Researcher: The surface this binder covers takes in an exposed strand, a neighbouring helix and the C-terminal tail of the target, an SRPBCC family protein from Actinomycetota. The binder is a 66-residue minibinder.

Target: MMLVRDFIEVPVPLETAVGAVSDPGFWGHALDPELEPGAHVLLARFGIQGLCGHPSEPVHLRVGVPTHQPRGTIIDVQWRSGAGSGADPVMQADVTLSALGSRLVHLEFNGCYCGPGVLSAAPADRMMQHRVLEYAVRMILMRMARGLTVTPTEVLG

Starting binder: MIKIISAGVITDYEEGKQNVYYLVRLDDGNRFIRVAVKNLDGLESDDKVVERLKPRVIKYVEKRLQ

Modelled complex:
Amino acid sequence: MMLVRDFIEVPVPLETAVGAVSDPGFWGHALDPELEPGAHVLLARFGIQGLCGHPSEPVHLRVGVPTHQPRGTIIDVQWRSGAGSGADPVMQADVTLSALGSRLVHLEFNGCYCGPGVLSAAPADRMMQHRVLEYAVRMILMRMARGLTVTPTEVLG
Amino acid sequence: MIKIISAGVITDYEEGKQNVYYLVRLDDGNRFIRVAVKNLDGLESDDKVVERLKPRVIKYVEKRLQ
């Protein structure tokens, strides 16, 4: 089990950000972080799987109803195994939106990665495994931040 | 030739509705289209529905690019 916490500040009003995360298209955008060439190979080498989209291995998210608290809006998100819909999540995270000002939002990610690669990683790679997870989460977080400014998804009828 | 380079499934936790998302790279290699099929009943496994819908997505993008 690996814990990861990261955040980014996004120059949008809170109500705009809450509206965005309530749109299913936002989460589709977040599934598809822009990775550098060879990044998929790096993730696989260190046993980080199921977080980033792939043509032959889609990402599976379960997204909870946003919970509105005095300190912010919290969305429970689960990355699930592509092999089975009933399997334990490979990552469970809280995505939190809170106001830092009238036009500035704190977007925070608190995740627990529990994918099978954590148990099977070579001992020499353990420190690097956590850094690779942090890299993947940073990329997902950056995609979410861009999605708060709205990127339309074309919907098939 | 267009190519699906990423796919994902989003399940609405409260209603159980399944949404399938695709990232499609266009023929010039520099442009991308995001396509979704929304409000599926979730009766198929995630992997099966992703594979079943790929031809529809490709056909849609090809027609759009005529």

Modeller: The binder's first strand pairs with the target's strand around V59 to V63, and its third strand pairs with the tail at E154 and L156. All structures and outcomes here are computed, not measured. Each mutant is compared with the baseline, the best design up to that point.

Researcher: Take A7G with A36M. The binder's A7 pairs through its backbone with target V59, and A36 with target E154 and L156. Would you expect weaker binding?

Modeller: No, comparable binding is expected, and the baseline stays. Both positions keep their backbone hydrogen bonds, which need no particular side chain. M36 adds packing on target P24 and G25, but binder Y21 loses some contact with those same residues, so gains and losses may cancel.

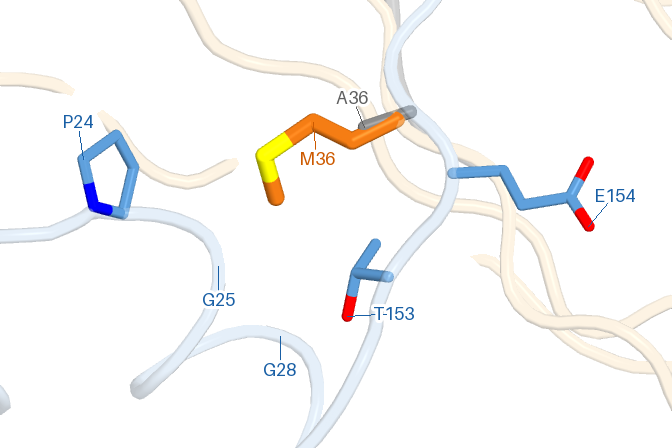
A36M beside target P24, G25, T153 and E154, with the old side chain gray, the new one orange and target residues blue. Here and below, any dashes link polar atoms that lie close in one sampled model; the description keeps to bonds found in a majority of the models.

Researcher: Next come E14D and R34M. Binder E14 rests on target V65, while R34 hydrogen-bonds to target H29 and forms a salt bridge with D32, though near the like-charged R143. Is the pair beneficial?

Modeller: No, it is predicted to be detrimental, and no reliable pose emerges. Methionine cannot replace arginine's charge pairing, which is a plausible cause, but the shorter side chain at 14 could also contribute.

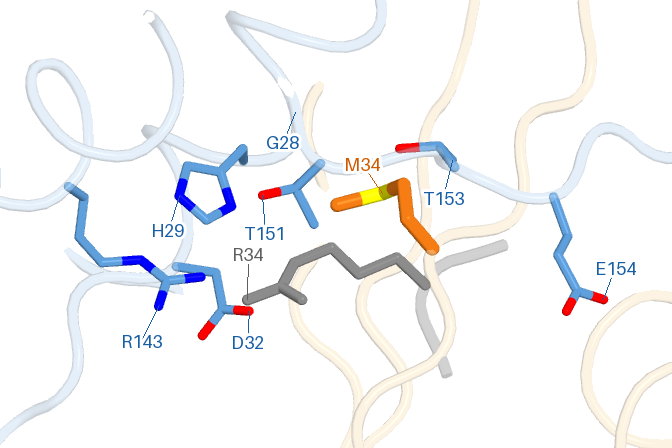
R34M overlaid near target H29, D32, R143 and T153.

Researcher: E51, in the binder's helix, only grazes target P55. Does E51D strengthen the hold?

Modeller: No, predicted binding gets weaker, and the binder's placement becomes uncertain. So faint a contact does not explain this. Aspartate suits helices less well than glutamate, so the cost may lie within the binder.

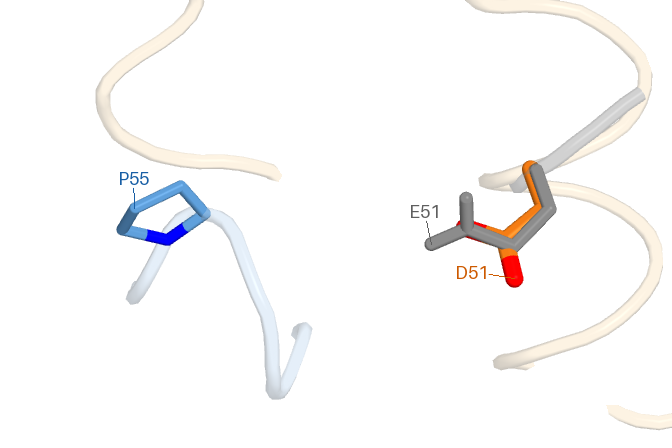
E51D overlaid near target P55.

Researcher: Y60, on the same helix, hydrogen-bonds to target E154 and lies against L156. Is binding worse or better with Y60H?

Modeller: Worse, by prediction, with no dependable pose. Histidine can also donate a hydrogen bond, though its reach is shorter. Without a trustworthy structure, the reason for the loss in this background stays open.

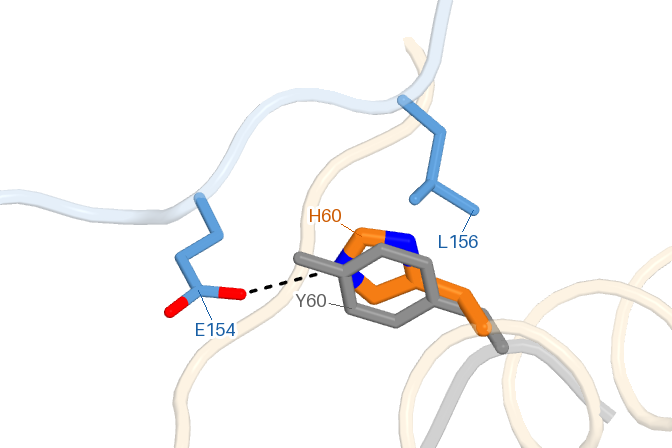
Y60H with target E154 and L156.

Researcher: Binder V9 makes backbone hydrogen bonds with target V59 and L61. How does V9M affect affinity?

Modeller: Predicted affinity decreases, and the complex has no convincing arrangement. Valine's branched side chain favors a strand, and the longer, more flexible methionine may support this pairing less well.

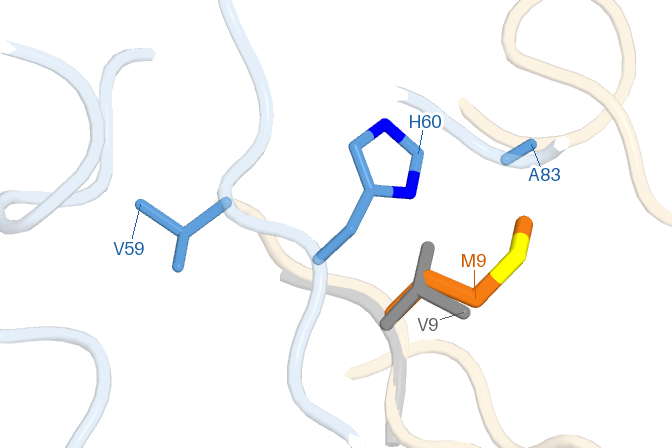
V9M among target V59, H60 and A83.

Researcher: Now E51Q with R64Y. Binder E51 is the one skimming target P55, and R64 forms a salt bridge with target E154. Would you expect this mutant to bind less well?

Modeller: Yes, weaker binding is expected, with no clear pose. Tyrosine gives up the positive charge facing E154, a likely cost, though the two swaps cannot be separated.

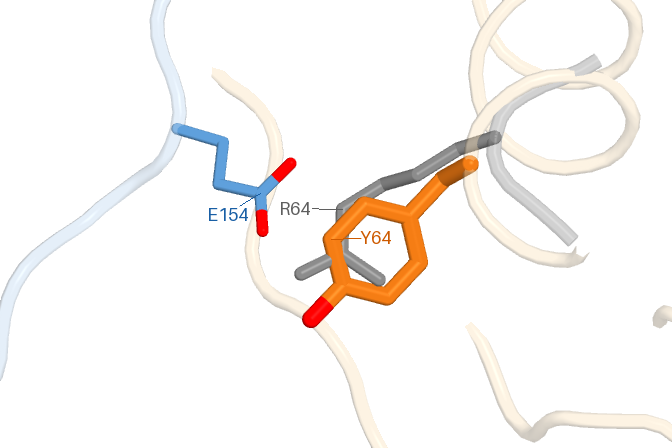
R64Y overlaid near target E154.

Researcher: Consider G8N with Y13V. Binder G8 hardly reaches target L31, P58 and V59. Y13 lies along target R62, V63 and G64, with a backbone bond to V63. Do these swaps help?

Modeller: Yes, they are predicted to help, and this mutant becomes the baseline. N8 hydrogen-bonds to the backbone of target G28 and sits against L31, while V13 keeps the tyrosine's contacts. Asparagine may usefully link the binder's strand to the target's helix, but either swap could account for the gain.

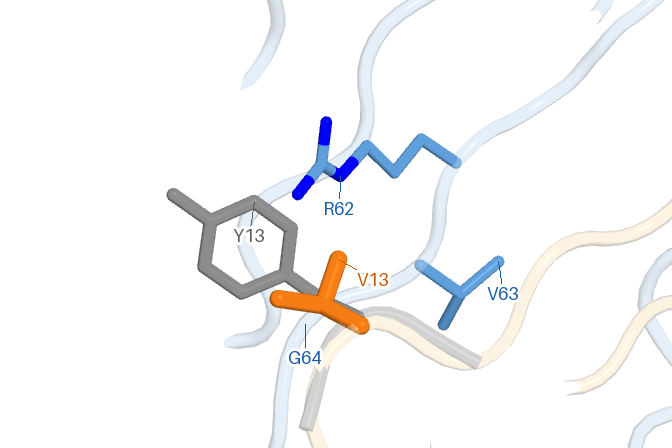
Y13V alongside target R62, V63 and G64.

Researcher: In this baseline, binder V9 leans on target H60 as well as pairing with V59 and L61. Does V9M strengthen binding here?

Modeller: No, modelled binding gets much weaker, and no pose is well supported. The same result in another background suggests that this spot needs a compact, strand-forming side chain.

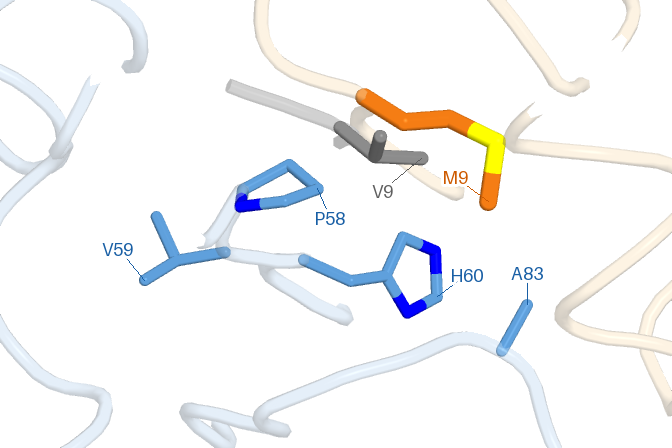
V9M near target P58, V59, H60 and A83.

Researcher: V50, in the binder's helix, sits against target P58. Is binding worse or better with V50M?

Modeller: Much worse in the prediction, which leaves the binder's position unresolved. Both residues are hydrophobic, so shape is the likelier issue: methionine may be too long to fit beside the proline ring.

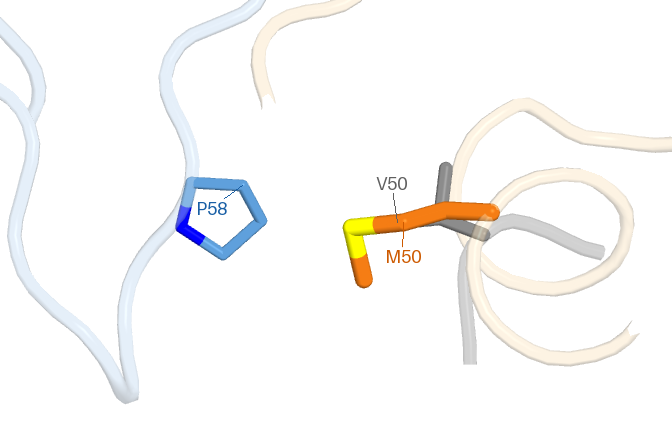
V50M facing target P58.

Researcher: Then R56Q with Y60F. Binder R56 just brushes target L156, while Y60 contacts L156 and hydrogen-bonds to E154. What happens to affinity?

Modeller: Computed affinity decreases. Q56 remains at the margin, and F60 keeps the L156 contact but has no hydroxyl to offer E154. That missing bond may matter, although the other swap is present and binder N8, V9 and V50 also lose some packing.

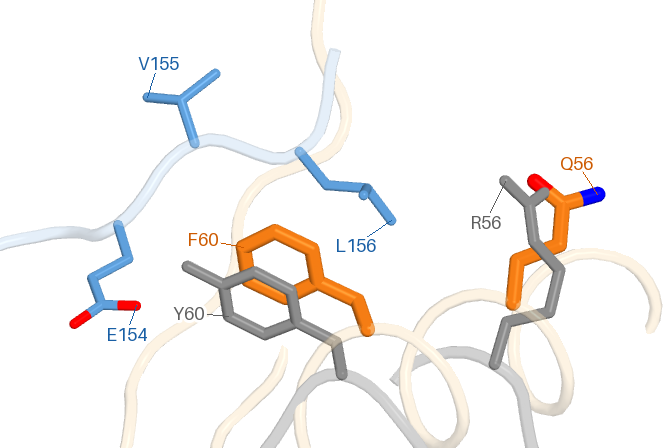
Y60F and R56Q with target E154, V155 and L156.

Researcher: Binder T11 pairs through its backbone with target L61 and V63 and touches R62. Would you expect T11E to bind less well?

Modeller: No, much better binding is expected, and E11 is carried into the baseline. It keeps the backbone pairing and adds a salt bridge with target R62 and a hydrogen bond to target H60. Those side chains project from the same face of the strand, and glutamate appears to have the length and charge to engage both.

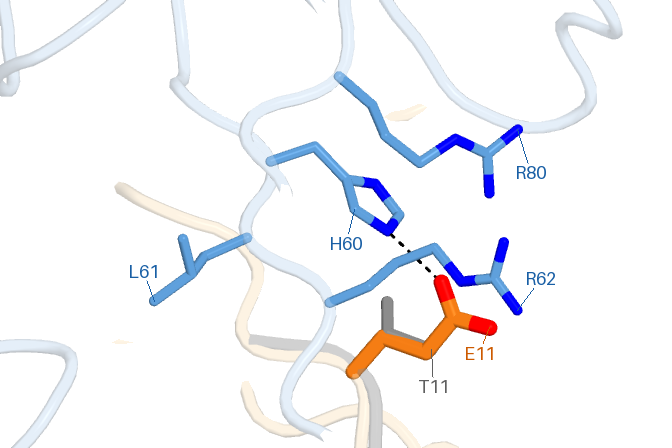
T11E with target H60, L61, R62 and R80.

Researcher: Next is V9M with K38P. Binder V9 still pairs with the target's strand, and K38 is barely in contact with target L156 and G157. Is the combination beneficial?

Modeller: No, it is predicted to be strongly detrimental, with no credible pose. Proline lacks a backbone NH and could distort the binder's third strand. However, V9M is unfavorable alone in earlier backgrounds, so proline's share is unknown.

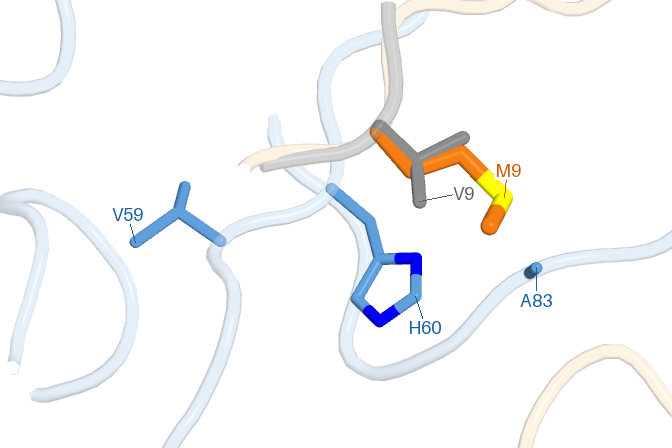
V9M next to target V59, H60 and A83.

Researcher: What about E15K with Y60H? E15, in a binder loop, has no lasting target contact, and Y60 still engages target E154 and L156. Do they strengthen the hold?

Modeller: Yes, predicted binding strengthens, and both swaps join the baseline. Binder H60 keeps the hydrogen bond to E154 and the packing on L156. K15 has no lasting contact either, while binder I5 now meets target P33 and A7 pairs again with V59. The contacts offer no clear explanation. Y60H alone weakens predicted binding in the starting design, so its effect may depend on K15 or on the swaps adopted since.

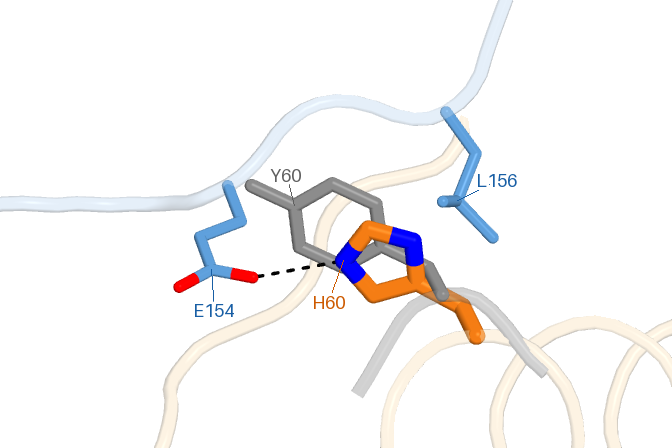
Y60H beside target E154 and L156.

Researcher: Now N8L with E14K. Binder N8 hydrogen-bonds to the backbone of target G28 and L31, and E14 rests on V65. Is binding worse or better?

Modeller: Much worse, as modelled. L8 packs against target G28, L31 and V59, but its side chain cannot form those hydrogen bonds. K14 still touches V65, while binder I10 loses contact with P24 and G28. The exposed backbone may want a polar partner, though the charge reversal at 14 could share the blame.

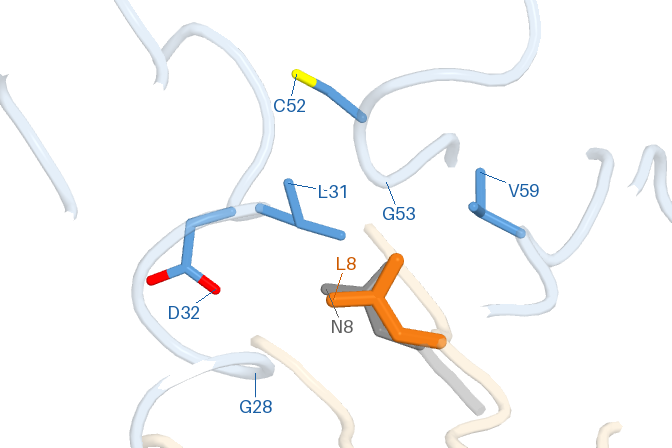
N8L near target G28, L31, D32 and V59.

Researcher: Binder A7 pairs with target V59, and D47 lies against target P58. How do A7W and D47H together affect affinity?

Modeller: Predicted affinity decreases. W7 keeps the pairing and spreads over target P55, E57 and P58, but H47 scarcely reaches P58 and binder N8 loses its bond to L31. The bulky ring may gain its contacts at its neighbours' expense, though neither swap is isolated.

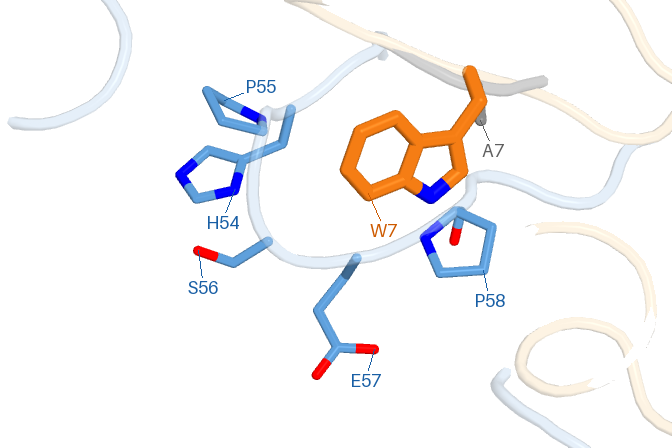
A7W with target H54, P55, E57 and P58.

Researcher: Take E11Q with R34Y. Binder E11 engages target H60 and R62, and R34 engages target H29 and D32. Would you expect weaker binding?

Modeller: Yes, far weaker binding is expected, and no pose can be trusted. Each swap removes the charge needed for a salt bridge, so either or both may be responsible.

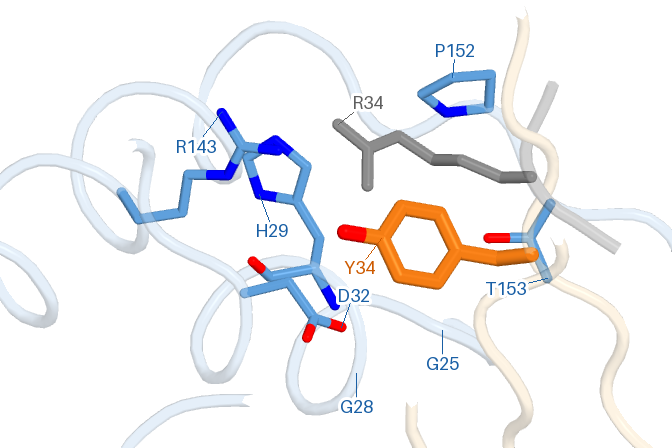
R34Y near target H29, D32, R143 and T153.

Researcher: Binder I10 nestles among target P24, W27, G28 and L61. Is I10H beneficial?

Modeller: No, it is predicted to be highly detrimental. The binder shifts, and of those partners H10 keeps only P24, while binder S6 leaves target P33 and G53. A polar ring probably fits poorly in this largely hydrophobic recess between helix and strand.

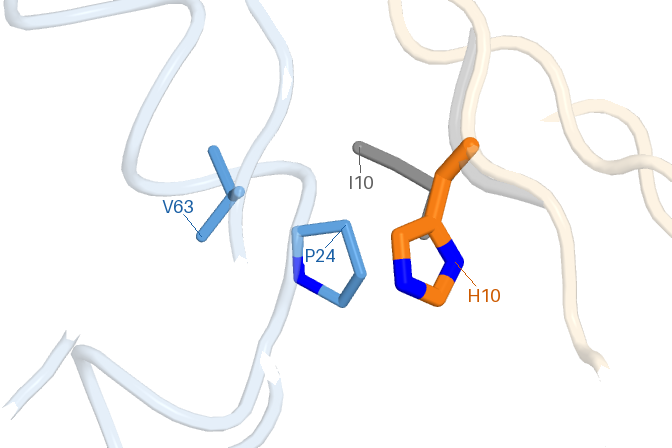
I10H overlaid with target P24 and V63.

Researcher: Binder E11 has its salt bridge with target R62 and its hydrogen bond to target H60. Does E11T strengthen binding?

Modeller: No, computed binding gets much weaker, with no reliable placement. Threonine is short and neutral, so it presumably cannot span those partners. This single reversal supports glutamate's importance even with K15 and H60 in the binder.

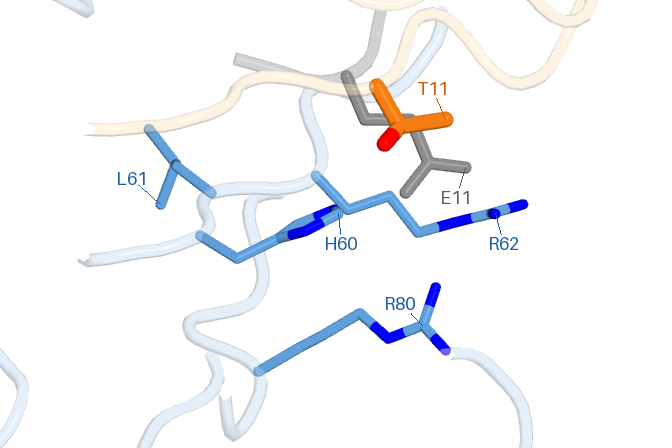
E11T overlaid near target H60, L61, R62 and R80.

Researcher: Which design is best overall?

Modeller: The one carrying G8N, T11E, Y13V, E15K and Y60H. It is predicted to bind far better than the start, with a confidently modelled interface.

Final binder: MIKIISANVIEDVEKGKQNVYYLVRLDDGNRFIRVAVKNLDGLESDDKVVERLKPRVIKHVEKRLQ

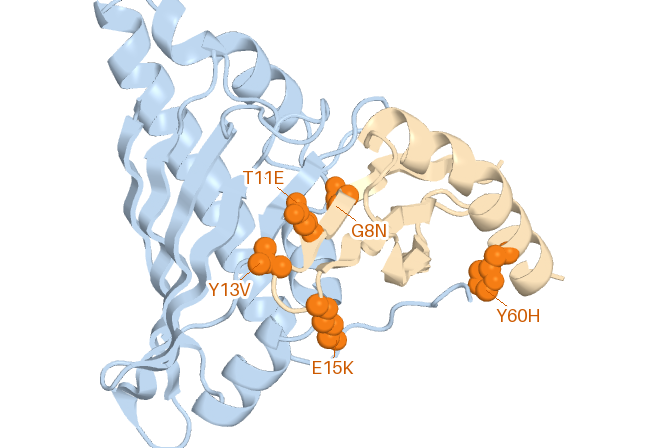
The whole final complex, with the target pale blue, the binder pale orange and side chains that differ from the start as orange spheres.

Researcher: What does this target want from a binder?

Modeller: The predictions favor backbone pairing along both the target's exposed strand and its tail. The clearest side-chain preferences are on the binder: glutamate at 11 for target H60 and R62, hydrophobic isoleucine at 10 beside target W27 and L61, and compact valines at 9 and 50.

With less certainty, because the evidence comes from paired swaps, they favor asparagine at 8 for the target helix's backbone, arginine at 34 for target D32, and arginine at 64 for target E154. Position 60 seems to suit a ring that can hydrogen-bond to E154 while resting on L156, with histidine favored only in the later background.

They argue against methionine at 9 or 50, histidine at 10, aspartate at 51, and giving up the salt bridges. Added bulk at 7 or 36 makes new contacts, but neither mutant carrying it improves predicted binding.